# Mutating a minibinder against a heterodisulfide reductase subunit A-like protein

The surface this minibinder covers, on a bacterial heterodisulfide reductase subunit A-like protein, is an exposed strand edge flanked by helices and loops. It offers backbone hydrogen bonds, nonpolar side chains and several charges.

Target sequence: MKKKAILMCSCSFACPSMVNLNFPTFIERVRLEIPHDYMVVHPRLCETNGEALMEDLLKKDGVVYVTAACKIEKQAKLLRDGFQRAGVPMDTHTWKPVSIQFKNTEQAFEDVKKAVEEAGT

Starting binder, 64 residues: REKAVVFIADGERPEVFFKVDNLDVRIEETPTRTYVYFIDEDDGEVLLRFPLPAGSPVKVYFLN

This is the structural model for those sequences.
Amino acid sequence: MKKKAILMCSCSFACPSMVNLNFPTFIERVRLEIPHDYMVVHPRLCETNGEALMEDLLKKDGVVYVTAACKIEKQAKLLRDGFQRAGVPMDTHTWKPVSIQFKNTEQAFEDVKKAVEEAGT
Amino acid sequence: REKAVVFIADGERPEVFFKVDNLDVRIEETPTRTYVYFIDEDDGEVLLRFPLPAGSPVKVYFLN
């Protein structure tokens, strides 16, 4: 069974689409209620540092990454170079993106929970 | 069995959470990158290698 990592972007206060999401509560619920091997909370995961992080993470086999951040198409555009440099195709075998935009805390939690349940199947 | 760490790097404060009893954190400098390693101290497994710009000052704080 693959290990599961949750990578969460807190969006640095700048995204009005996340105004109904209580990040401290969301983070705590995910930490305590969703099975995972490790979790990273980063304020700018979807920027240049996120590409470098993803490239380095993908060098390690046996992990499925769930990324909770902006809309999936934007996540794909921002992370594309990291996947390419690592030689890993952008598909669902190693990466399960979740959009937390325009969601309240319960909706975002349920979407992450579903993505983690589907990861590694 | 959770270890929570905040590290300050490149003007940001990421938080990381690992399901381990004992966590070691090590910093490696290379000409092109600074790496922060999060290691399960019991078996030596590198759980996460976090890349940062070369020369990044890093401070690590365990929360528990």

Every structure and binding effect described here comes from computation rather than measurement.

At the start, Glu15, Phe17 and Lys19 in the binder's second strand pair with the backbone of target Val41, Met39 and Asp37. The binder's fifth strand lies against target Tyr38, His42 and the helix bearing Ala52, Leu53 and Asp56. Each variant is built from, and compared with, the best design so far, called the template.

## E15D, R33M and F50Y

With E15D, R33M and F50Y, predicted affinity falls sharply, and no reliable complex emerges. In the template, binder Glu15 pairs with target Val41, binder Arg33 grazes target Ala52, and binder Phe50 rests on target His42 and Leu53. Tyrosine may bring an unwelcome hydroxyl to that last patch, though any of the mutations could be responsible.

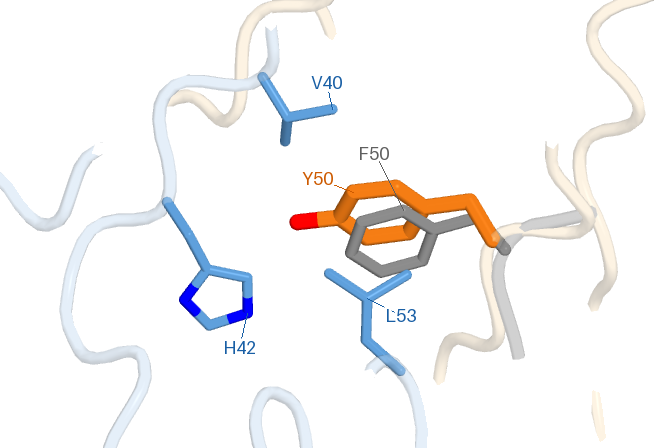
F50Y beside target Val40, His42 and Leu53, with the old side chain gray, the new one orange and target residues blue. Throughout, dashed lines are the polar contacts of just the one model drawn; only those that persist from model to model count as bonds in the text.

## V6E, P14Y and F50M

The combination V6E, P14Y and F50M is computed to be favorable and becomes the template. Binder Tyr14 covers target Pro43 as well as His42, which proline already reached, so its broader ring plausibly helps. Binder Met50 keeps phenylalanine's partners, while position 6, in the first strand, has no lasting contact either way. Binder Lys19 loses its hydrogen bonds to the target backbone.

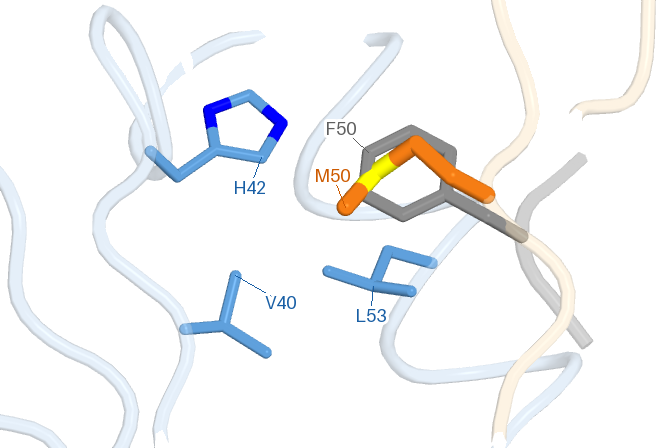
F50M beside target Val40, His42 and Leu53.

## R13E, E15F and F18L

R13E, E15F and F18L leave predicted affinity about the same, so the template stays. Binder Phe15 keeps the strand pairing and adds target Phe13, Leu18 takes over the contact with target Tyr38, and position 13 remains peripheral. Binder Val16 loses target Val40, perhaps offsetting the new aromatic contact.

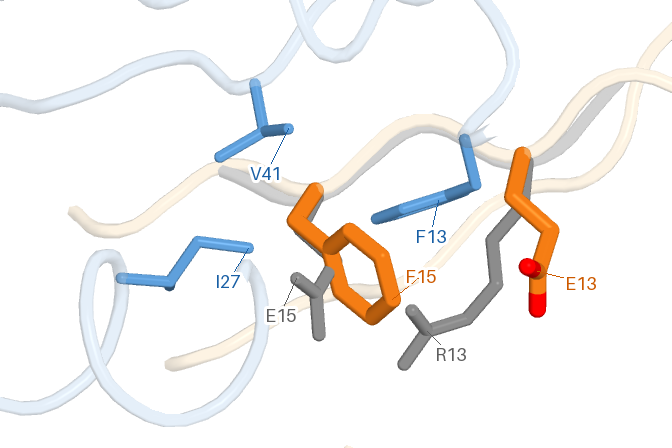
E15F and R13E with target Phe13, Ile27 and Val41.

## E2S, E45R and L52K

Together, E2S, E45R and L52K are computed to be unfavorable. Serine removes binder Glu2's salt bridge to target Arg31. In a binder loop, Arg45 puts a positive charge beside target Lys3, where glutamate supplied a negative one. Binder position 52 still only brushes target Asn49, so poorer charge pairing is the likelier cause.

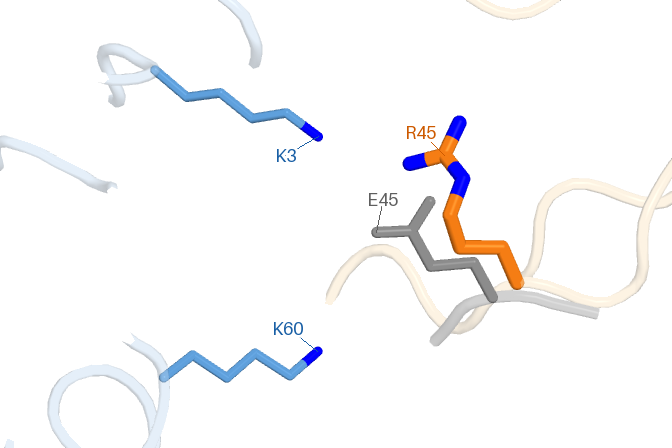
E45R near target Lys3 and Lys60.

## Y14N, V46W and P51S

After Y14N, V46W and P51S, predicted affinity falls steeply, and the binder cannot be placed with confidence. Small polar groups replace the binder rings that covered target His42 and Pro43 (Tyr14) and Ala52 and Leu53 (Pro51), probably weakening both patches. Bulky Trp46 might also disturb the binder loop's backbone hydrogen bond to target Lys60.

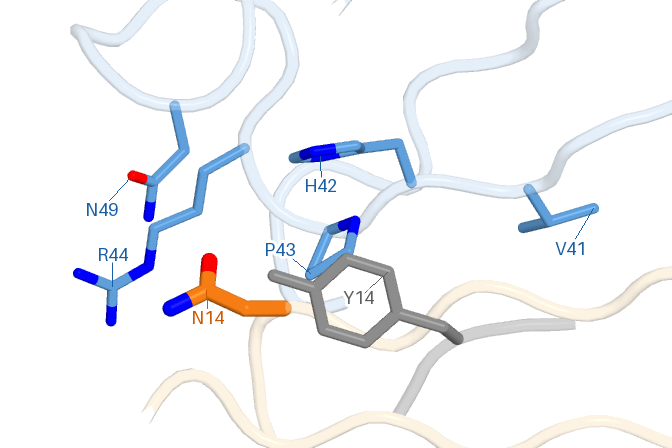
Y14N, laid onto the template's pose, with target His42, Pro43 and their neighbors.

## K19H, R49N and M50Y

The set K19H, R49N and M50Y is computed to be strongly unfavorable. Binder Asn49 loses arginine's salt bridge to target Asp56, and His19 no longer rests on target His36. Binder Tyr50 only skims target Val40 and Leu53, while neighboring Pro51 leaves the helix. This suggests a poorly seated fifth strand, despite new contacts elsewhere with target Asp37 and Val41.

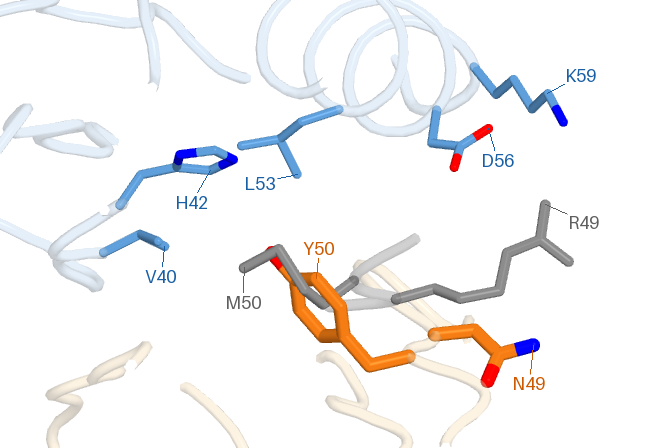
M50Y and R49N with target Val40, His42, Leu53, Asp56 and Lys59.

## E12N, E15Y and K19R

E12N, E15Y and K19R are computed to be roughly neutral and are not kept. Binder Asn12 stays against target Pro43 but gives up glutamate's bonds to target Ser12 and Arg44. Binder Tyr15 adds target Phe13, and Arg19 trades target His36 for a hydrogen bond to the Arg31 backbone. These gains and losses may cancel.

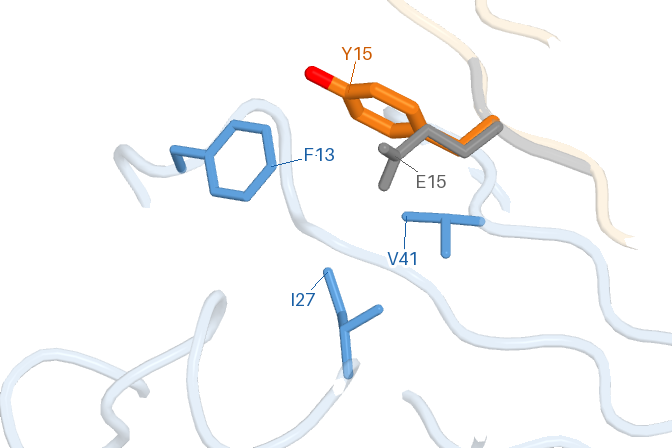
E15Y with target Phe13, Ile27 and Val41.

## E45L and L52P

With E45L and L52P, predicted affinity falls a long way, leaving no trustworthy pose. Leucine cannot form binder Glu45's salt bridge to target Lys3. Binder Leu52 hardly meets target Asn49, but proline lacks a backbone amide hydrogen and could distort the fifth strand itself.

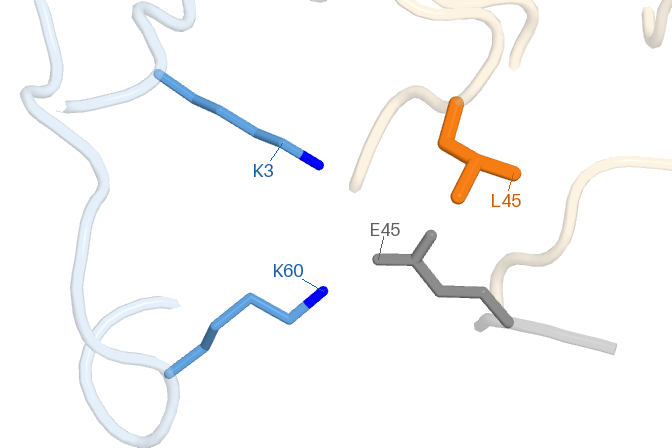
E45L, laid onto the template's pose, near target Lys3 and Lys60.

## M50L, P51D and L52F

M50L, P51D and L52F make predicted affinity fall. Binder Leu50 loses target His42 and scarcely reaches Leu53, while binder Asp51 and Phe52 make no steady contact. Aspartate is costly to strip of water, so it probably suits target Ala52 and Leu53 less well than proline does.

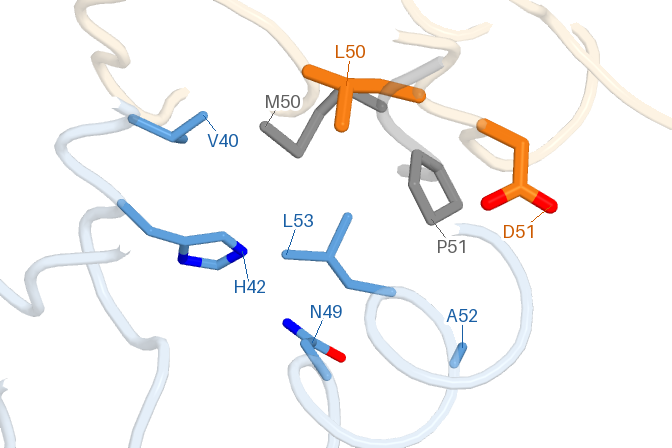
M50L and P51D with target Val40, His42, Asn49, Ala52 and Leu53.

## Y14E, E45R and P53V

Combining Y14E, E45R and P53V is computed to be highly unfavorable. Binder Glu14 abandons target His42 and Pro43, nearby Glu12 loses its salt bridge to target Arg44, and Arg45 again faces target Lys3. Binder Val53 exchanges proline's packing against target Asn49 for a backbone hydrogen bond, apparently too little compensation.

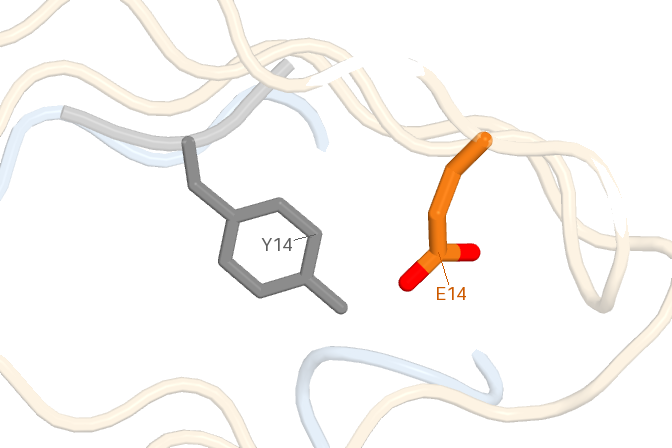
Y14E, with the old binder laid onto the new pose and no target residue close enough to draw.

## E15F, F17W and L52N

With E15F, F17W and L52N, predicted affinity rises, and this variant becomes the template. Binder Trp17 keeps target Ile27, Arg31 and Met39 and extends to Val41, which binder Phe15 also touches. Both preserve the strand pairing. Binder Asn52 turns a glancing contact with target Asn49 into a hydrogen bond. The larger indole ring is a plausible contributor, but its effect is not isolated.

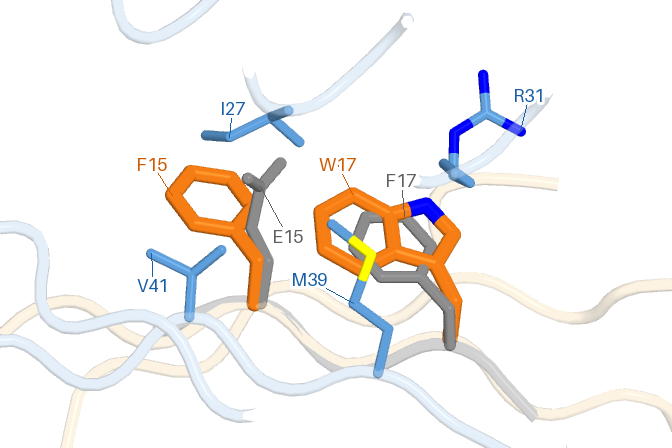
F17W and E15F with target Ile27, Arg31, Met39 and Val41.

## E12D, M50L and P51L

E12D, M50L and P51L barely move predicted affinity, and the template stands. Binder Asp12 loses target Ser12 but keeps the salt bridge to Arg44. Binder Leu50 holds target Leu53 without His42, and Leu51 covers target Ala52, Leu53 and now Asp56. Since M50L is tolerated here, the earlier loss with M50L, P51D and L52F may owe more to aspartate.

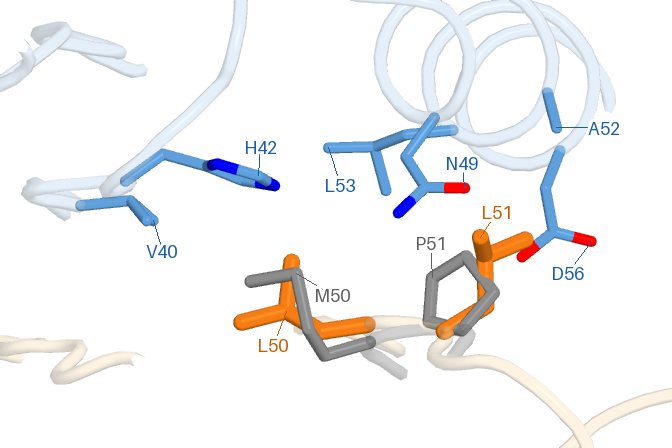
P51L and M50L with target residues including His42, Ala52, Leu53 and Asp56.

## R13M, F18M and L47E

For R13M, F18M and L47E, predicted affinity is essentially unchanged, and none is carried forward. Binder Met13 stays peripheral, and Met18 still lies against target Tyr38. Binder Glu47, replacing a barely engaged leucine, gains a salt bridge to target Lys3 and a backbone hydrogen bond to Lys60. Lost packing against target His42 and Asp56 may balance this.

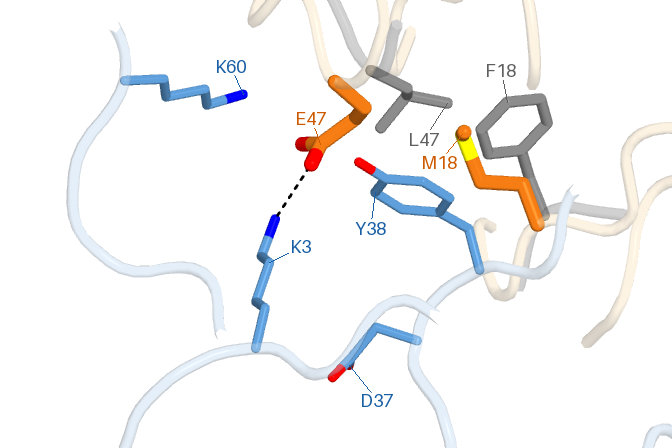
L47E and F18M with target Lys3, Asp37, Tyr38 and Lys60.

## E12Y, R13Y and Y14I

The variant carrying E12Y, R13Y and Y14I is computed to be unfavorable. Binder Tyr12 spreads over target Pro43, Arg44 and Asn49 and hydrogen-bonds to target Glu47, but sacrifices the salt bridge. Binder Tyr13 remains marginal, and Ile14 reaches target His42 without Pro43. Losing the ring at position 14 may outweigh the added contacts.

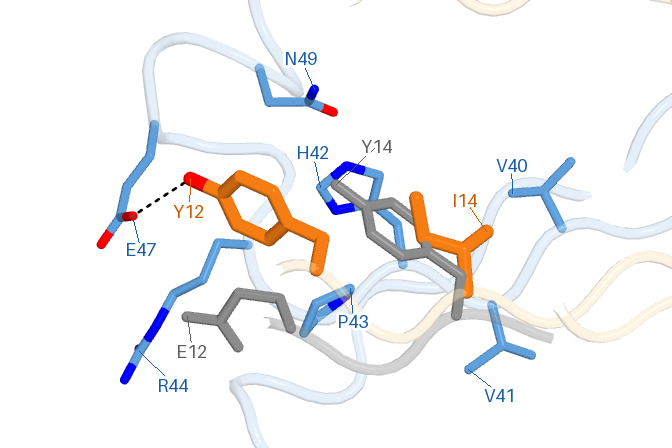
E12Y and Y14I with target residues including His42, Pro43, Arg44, Glu47 and Asn49.

## K3Q, A4I and V58I

On introducing K3Q, A4I and V58I, predicted affinity falls sharply. These positions in the binder's first and sixth strands have no steady target contact in the template, and afterward only Ile4 grazes target Arg31. The contacts do not explain so large a loss.

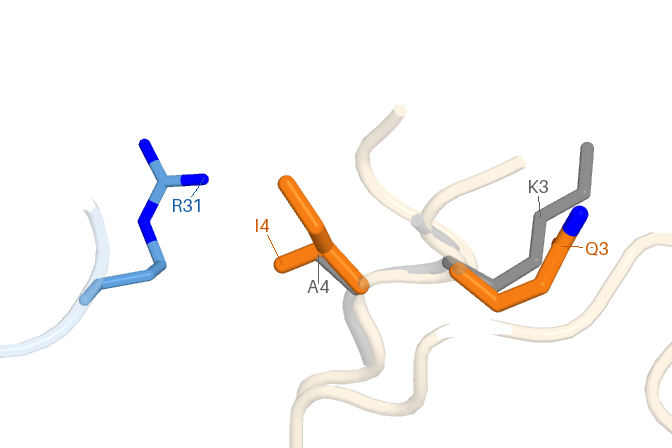
A4I and K3Q with target Arg31.

## F18L and N52F

The pair F18L and N52F is computed to be favorable and gives the new template. Binder Leu18 keeps target Tyr38, and neighboring Lys19 regains backbone pairing with target Asp37. Binder Phe52, however, gives up the hydrogen bond to target Asn49. Longer strand pairing may help, but it also appeared in variants that did not improve, so the cause remains uncertain.

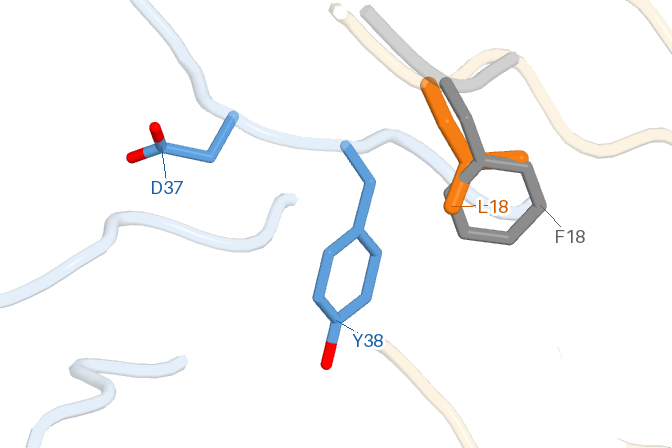
F18L beside target Asp37 and Tyr38.

## F15W and L48K

With F15W and L48K, predicted affinity falls greatly. Binder Trp15 adds target Phe13 while staying paired with Val41, and binder Lys48 touches target Leu57 as well as Tyr38. Placing a charge against these largely nonpolar side chains may be costly, and binder Met50 also loses target Val40.

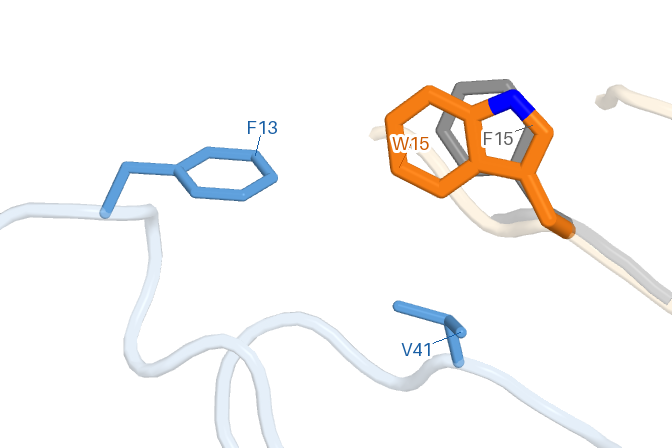
F15W with target Phe13 and Val41.

## E12P, R33E and L47F

E12P, R33E and L47F are computed to be very unfavorable, with no dependable complex to inspect. Proline removes binder Glu12's charge opposite target Arg44 and may deform the second strand. Binder Arg33 and Leu47 only skirt the target in the template, so their part is unclear.

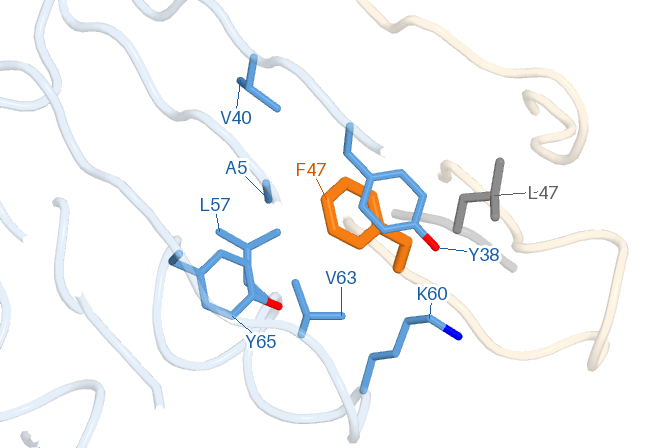
L47F with target residues including Tyr38, Val40, Leu57 and Lys60.

## The resulting design

The best design overall is the template formed by F18L and N52F. Relative to the start it carries V6E, P14Y, E15F, F17W, F18L, F50M and L52F. Its predicted affinity is far higher, and its interface is modelled with confidence.

Final sequence: REKAVEFIADGERYFVWLKVDNLDVRIEETPTRTYVYFIDEDDGEVLLRMPFPAGSPVKVYFLN

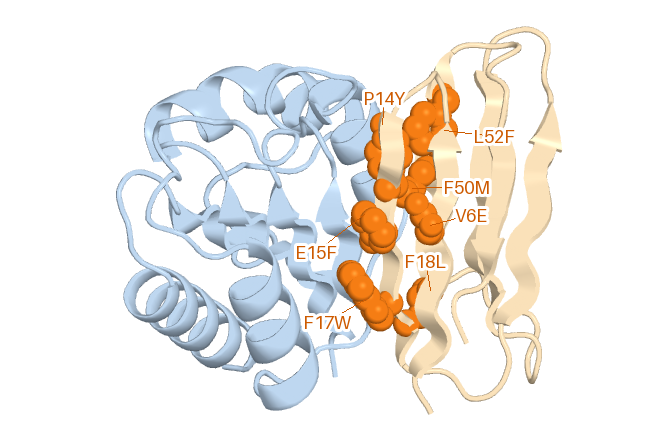
The final complex, with the target pale blue, the binder pale orange and side chains that differ from the start as orange spheres.

## What this target wants from a binder

Because mutations came in groups, these preferences are inferred. The predictions favor a second strand that pairs with target Val41, Met39 and Asp37 through binder positions 15, 17 and 19. They favor aromatic rings along it: Tyr14 over target His42 and Pro43, and Trp17 across target Ile27, Arg31, Met39 and Val41. Binder position 18 accepts several nonpolar side chains against target Tyr38, and position 15 accepts glutamate, phenylalanine or tyrosine.

On the binder's fifth strand, the predictions favor nonpolar residues: leucine at 48, methionine or leucine at 50, and proline or leucine at 51. Around this core, the best design pairs binder Glu2, Glu12, Glu45 and Arg49 with target Arg31, Arg44, Lys60 and Asp56, respectively, although position 12 also tolerates aspartate or asparagine.

The predictions disfavor binders that replace Glu45, or that carry asparagine or glutamate at 14, lysine at 48, tyrosine at 50, serine or aspartate at 51, or proline at 12 or 52. Additional contacts alone do not ensure higher predicted affinity, and positions away from the interface are not necessarily safe to change.